Side-chain changes in a nanobody designed against a DUF2470 protein

The target was a DUF2470 domain-containing protein from Microbacteriaceae.

Target sequence: MSHRFDDAARAGVLGHMNGDHAEDNLLITRAHAPSDVEPADIVGAVMTDLDGDTGTWVATLVGGREVEVFVAWPGAPISERPHLRREIVALYDESCRRLGIEPRPHD

Starting nanobody, numbered sequentially along the chain: EVQLVESGGGLVQPGGSLTLSCAASGSISDMAMLAWYRQAPGKKRELVAGIFRNGYIFYMDSVKGRFTISRDNAKNSVYLQMNSLRAEDTAVYYCAALRTSPGVSRYWGQGTLVTVSS

Predicted complex (target, then binder):
């Protein structure tokens, strides 16, 4: 049901989010923490997958336990590669707003 | 703090195999992700395979079934077994490690060249 993106799109997003923007993963998972997880208890996060409906992260909690965090894209569903960048930016900005953090400028 | 050094690249014919190795100067057991990226001439660097601390493994669809990423924590090493190599696999391959707690630290090797050519 959810759109599956090709190699270039998936590898590009995962590589970018874990390579260049790894700090954003923490903000996103804290802003969308599962109801049984305190946002401040999330101390690290890495992006593991995505499709046209959601991005998937693994968050590390204080004490070392890991939890999966599934976050719907603000404009889901999507099926076109350029929409991934749009949704990542939107999700980051929304996450910063939820946390009361000034988002960085986009280029 | 952690240095990564790749080895095992070289010239190989289509259909051939290579094993890439990545030696870390320190422990890799706490890394959130260990990965191989590649960069072909004129292209952006792209994630090829990743192994996550929770056991999940990512592969590009085009390498799935041909490449295998693995780790040996006792040797502080990451490997990429590449089988059934194709011309489009020609690239500089980079070992990468990501630590996300405490704080984000990213580690990159200097790369090893893989050339698949007749």

All structures and outcomes here came from computational predictions of the binding interface, and none was measured.

The first variant was F52L+Y56F, in the binder's CDR2. Phe52 had rested on the target's strand residues Val46 and Thr48, and Tyr56 on Thr48. The variant was dropped, with far worse predicted binding than the starting design, which remained the current lead. It could not be placed reliably on the target, and the pair alone did not show which mutation was responsible.

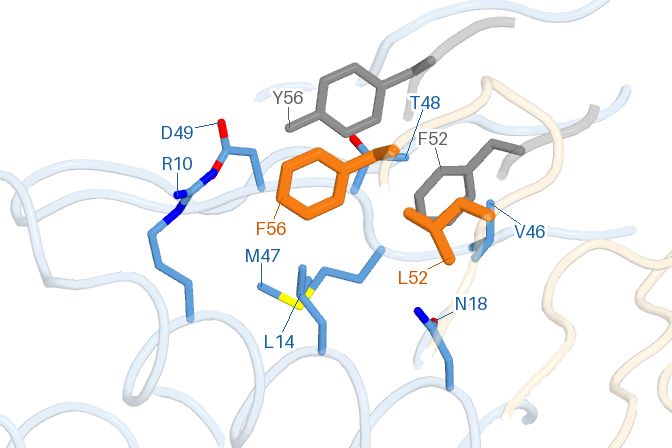
F52L+Y56F near target Val46 and Thr48, with old side chains in gray, new ones in orange and target residues in blue. These views use one predicted model apiece and draw its polar contacts as dashes; the text follows the consensus of the predictions, so the two can differ.

F52L alone, replacing the ring that lay against target Val46 and Thr48, was evaluated next, and the prediction was strongly unfavorable. Again no dependable pose emerged. With Tyr56 and the rest of the starting sequence around it, the smaller leucine may have covered too little of the strand.

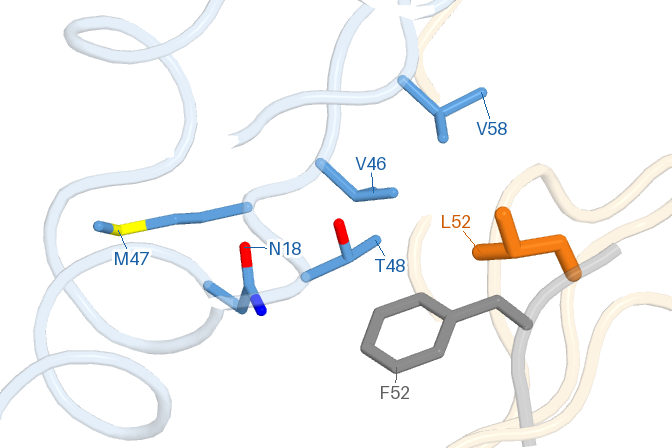
F52L beside target Val46, Met47 and Thr48.

L98W changed a CDR3 leucine that sat among target Asn18, Ala22 and Val46. There was reason to expect much weaker binding. The variant had no clear docking position, plausibly because tryptophan was too large for this space between helical and strand residues.

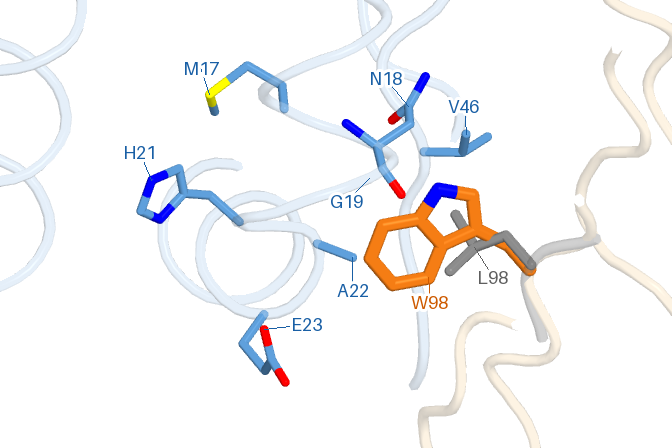
L98W overlaid on the current lead's pose, near target Asn18, Ala22 and Val46.

R53M replaced the CDR2 arginine that hydrogen-bonded to target Thr60 and formed a salt bridge with Glu66. Against the current lead, it was predicted to lose heavily on binding. Its placement was uncertain, but methionine offers length without a hydrogen-bond donor and probably left Glu66 without a partner.

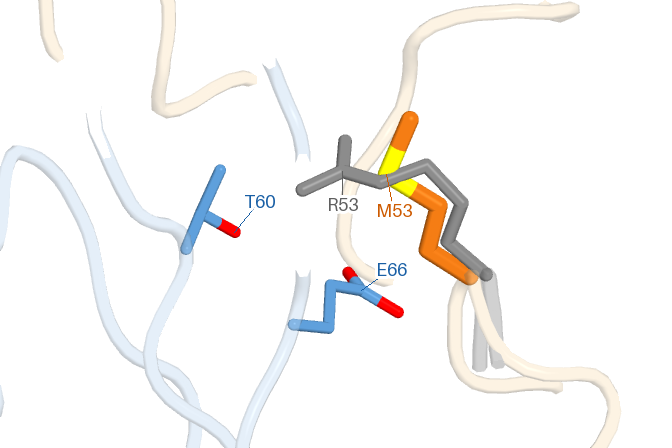
R53M overlaid on the current lead's pose, with target Thr60 and Glu66.

F52H+R53N altered both the ring on target Val46 and Thr48 and the arginine that reached Thr60 and Glu66. If this pair was introduced, binding was expected to weaken sharply. No trustworthy complex resulted. Poorer packing by histidine or the shorter reach of asparagine could have contributed, though neither was tested alone.

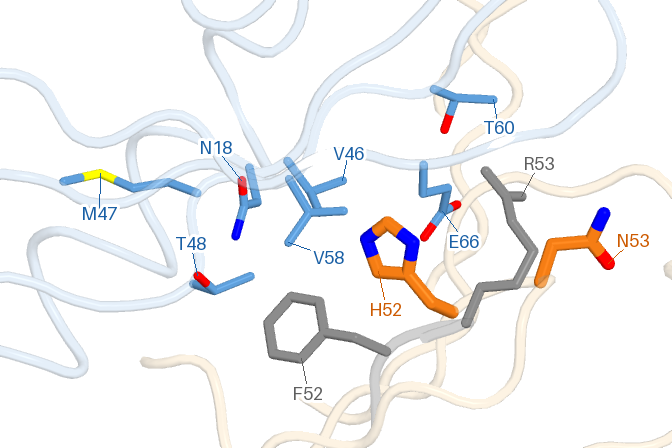
F52H+R53N with target Val46, Thr48, Thr60 and Glu66.

L98K put lysine where leucine had touched target Asn18, Ala22 and Val46. When it was applied, the modelled hold on the target weakened greatly, leaving no well-defined pose. A likely cause was the cost of moving a charged group out of water into a site with no acidic partner among those residues.

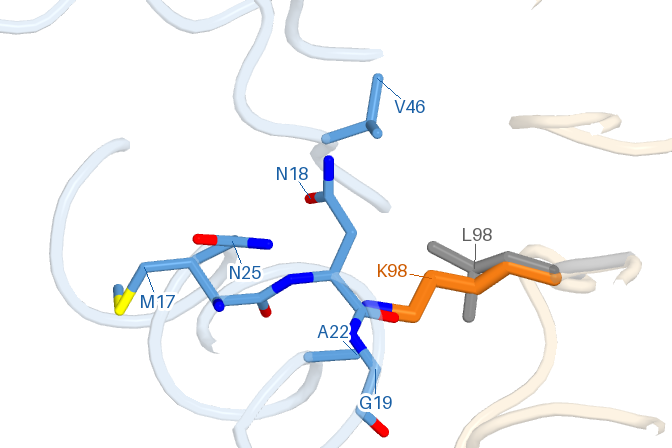
L98K superimposed on the current lead's pose, near target Asn18, Ala22 and Val46.

L98F exchanged the same leucine, between target Asn18, Ala22 and Val46, for an aromatic residue. This variant was discarded, as its computed binding was far worse. It gave no reliable contacts to inspect. Since phenylalanine is also nonpolar, the result suggested that the site depended on leucine's size and branched shape as well as its hydrophobicity.

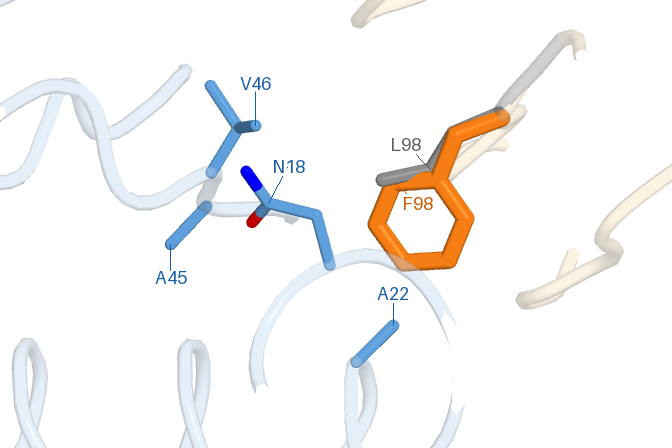
L98F overlaid on the current lead's pose, among target Asn18, Ala22, Ala45 and Val46.

R53H placed an imidazole ring where arginine had met target Thr60 and Glu66. On evaluation, its predicted effect was highly unfavorable, and the binding geometry was unresolved. Histidine can form hydrogen bonds, but it is mostly uncharged at neutral pH, and its rigid ring may have been poorly aligned with these partners.

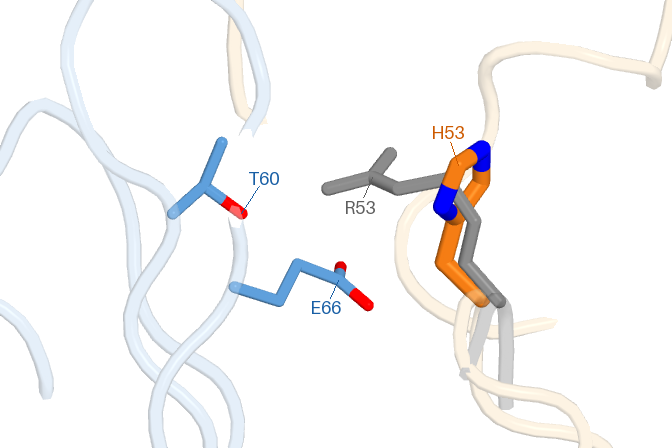
R53H superimposed on the current lead's pose, beside target Thr60 and Glu66.

R53Y substituted tyrosine for that arginine, again opposite target Thr60 and Glu66. The prediction gave reason to expect far weaker binding. Without a credible pose, one could only infer that the bulky ring did not bring its hydroxyl to a useful position.

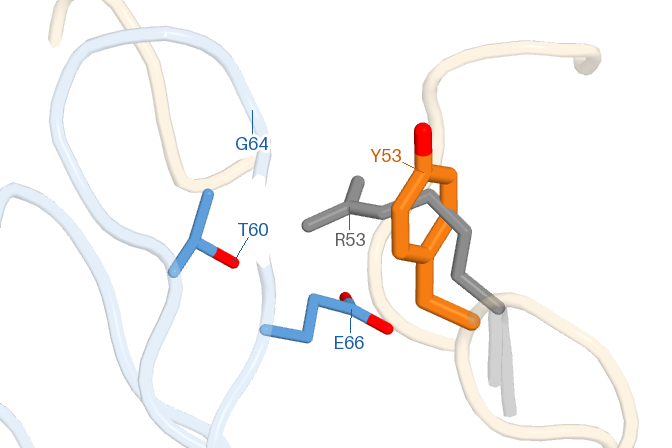
R53Y overlaid on the current lead's pose, near target Thr60, Gly64 and Glu66.

V104S changed a CDR3 valine that leaned on the target's helical residues Ala22 and Glu23. Compared with the current lead, it lost by a wide margin in predicted binding. The nanobody found no convincing placement, perhaps because the small, polar serine gave up the nonpolar surface that had braced the loop against the helix.

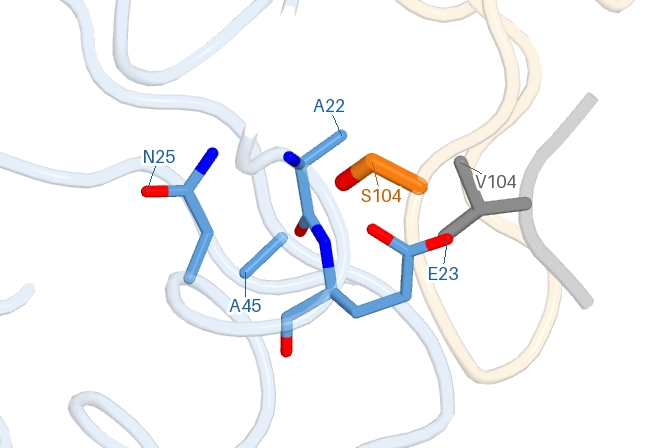
V104S superimposed on the current lead's pose, with target Ala22 and Glu23.

Y56T replaced the CDR2 tyrosine that lay against target Thr48. With this mutation introduced, binding was predicted to improve, and the variant became the current lead. Thr56 made no consistent contact with the target, so new contacts did not explain the gain. Removing a large ring may have let the neighboring loop residues settle more comfortably.

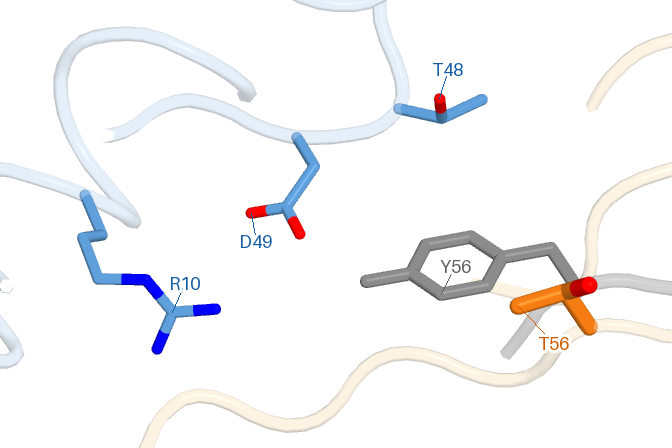
Y56T near target Arg10, Thr48 and Asp49.

R53T was made on the Y56T background, where Arg53 hydrogen-bonded to target Thr60 and both touched Glu66 and paired with its charge. When it was applied, predicted binding stayed about the same, and the current lead kept its arginine. Thr53 hydrogen-bonded to target Glu66 and nestled against it and Val58, while binder Asn54 also gained contact with Val58. These interactions apparently compensated for those lost, so a positive charge was not essential in this background.

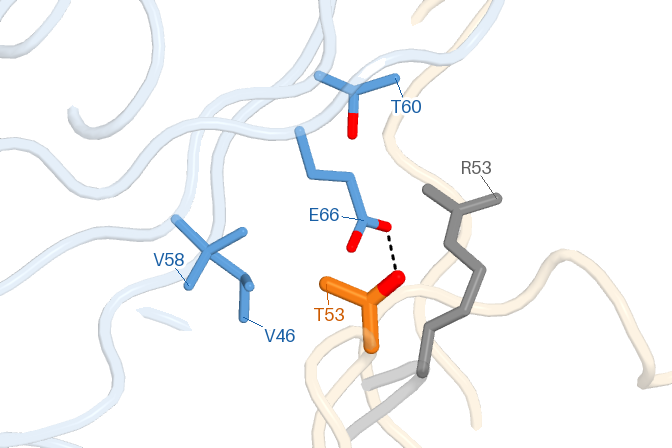
R53T among target Val58, Thr60 and Glu66.

R53P put proline in place of the arginine contacting target Thr60 and Glu66. The variant was set aside, with far poorer predicted binding and no settled pose. Proline cannot donate a hydrogen bond to Glu66, and its constrained backbone may also have distorted CDR2.

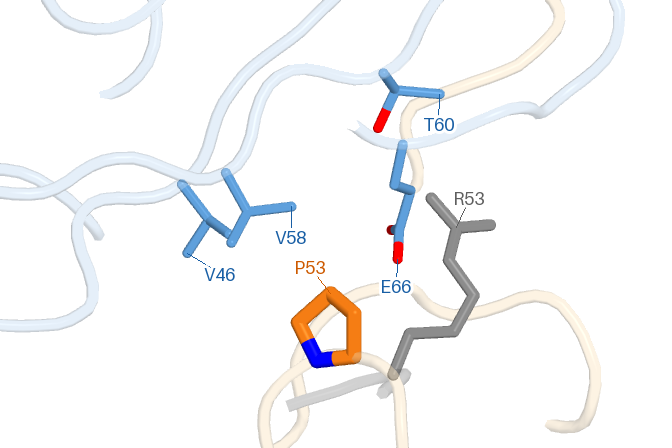
R53P overlaid on the current lead's pose, near target Val58, Thr60 and Glu66.

T100L+S101G changed adjacent CDR3 residues. In the current lead, Thr100 lay on target Gly44 and Ala45 and hydrogen-bonded to Thr60, while Ser101 only grazed Val43 and Thr60. The pair was evaluated, and the computed verdict was strongly unfavorable. Leu100 kept the packing but lost the hydrogen bond, Gly101 just brushed Val43, and binder Val104 lost its contact with target Ala22. The missing hydroxyl, a more flexible loop or both could have been responsible.

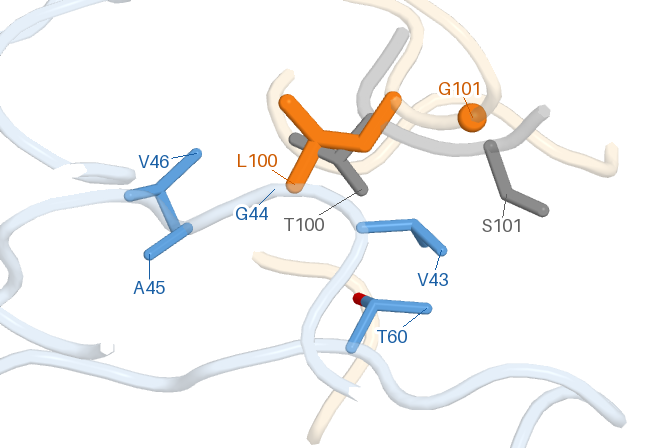
T100L+S101G with target Val43, Gly44, Ala45 and Thr60.

L98K+G103I replaced the leucine amid target Asn18, Ala22 and Val46, along with a CDR3 glycine that only skimmed Val43. Binding was expected to be much weaker, and no reliable arrangement emerged. This agreed with the earlier result for L98K alone, but left the effect of isoleucine unknown.

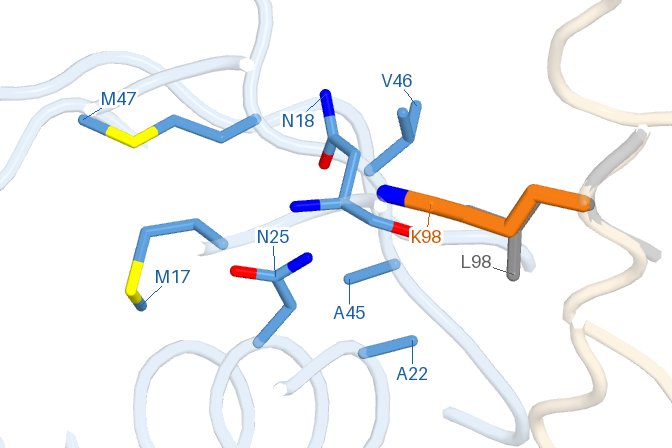
L98K from L98K+G103I, overlaid on the current lead's pose near target Asn18, Ala22 and Val46.

F52L+P102Y changed the phenylalanine on target Val46 and Thr48 and a CDR3 proline in faint contact with Val43. Against the current lead, the pair won on predicted binding and was carried forward. Leu52 touched Thr48 but no longer Val46, and Tyr102 had no lasting target contact. Elsewhere, binder Gly103 gained a backbone-to-backbone hydrogen bond with target Val43, and binder Leu47 came against target Ala11. Binder Asp61 exchanged its contact with the like-charged target Asp7 for one with Ala8.

Replacing proline may have freed CDR3 to pair with the strand, and the change around Asp61 may have eased repulsion. However, F52L had fared very poorly in the starting design, and both Y56T and P102Y now accompanied it, so the gain could not be assigned to one mutation.

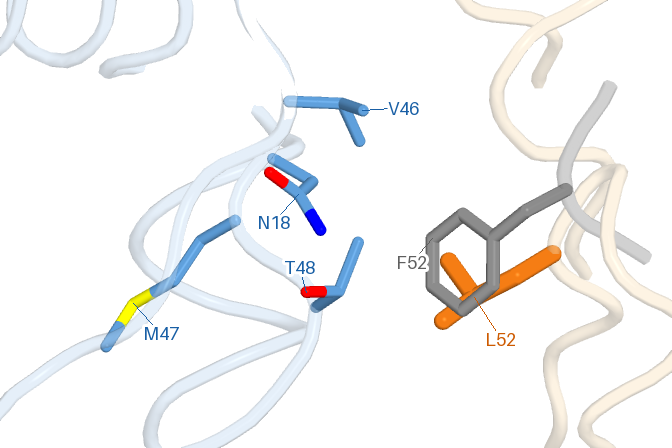
F52L from F52L+P102Y, beside target Val46, Met47 and Thr48.

The best design overall was F52L+Y56T+P102Y, which had a confidently modelled interface and far better predicted binding than the start.

Final sequence: EVQLVESGGGLVQPGGSLTLSCAASGSISDMAMLAWYRQAPGKKRELVAGILRNGTIFYMDSVKGRFTISRDNAKNSVYLQMNSLRAEDTAVYYCAALRTSYGVSRYWGQGTLVTVSS

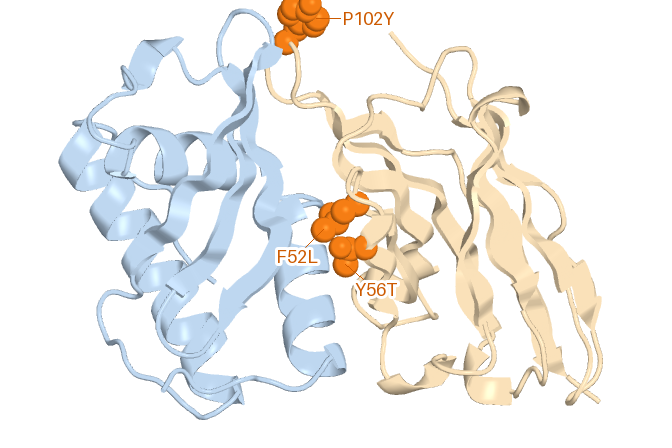
The final complex, with the target in pale blue, the binder in pale orange and side chains that differ from the start as orange spheres.

For this target, the predictions favored branched nonpolar side chains in CDR3, with Leu98 against target Asn18, Ala22 and Val46, and Val104 against Ala22, Glu23 and Leu26. Along the target's strand, binder Thr100 covered Gly44 and Ala45, and the Gly103 backbone bonded to Val43. In CDR2, they favored a partner for target Glu66 at position 53, either arginine or threonine, and threonine over tyrosine at 56. Position 52 supplied a nonpolar contact with target Thr48, although leucine fared well only alongside Thr56 and Tyr102.

Other parts of the interface were never varied. Binder Tyr37, Leu47, Phe58 and Trp108 laid aromatic and aliphatic surfaces over target Ala11, Leu14, Gly15 and Gly19, while binder Arg106 and Lys64 formed salt bridges with target Glu23 and Asp7, respectively. The predictions argued against aromatic residues or lysine at 98, serine at 104, methionine, histidine, tyrosine or proline at 53, and the pairs F52H+R53N and T100L+S101G.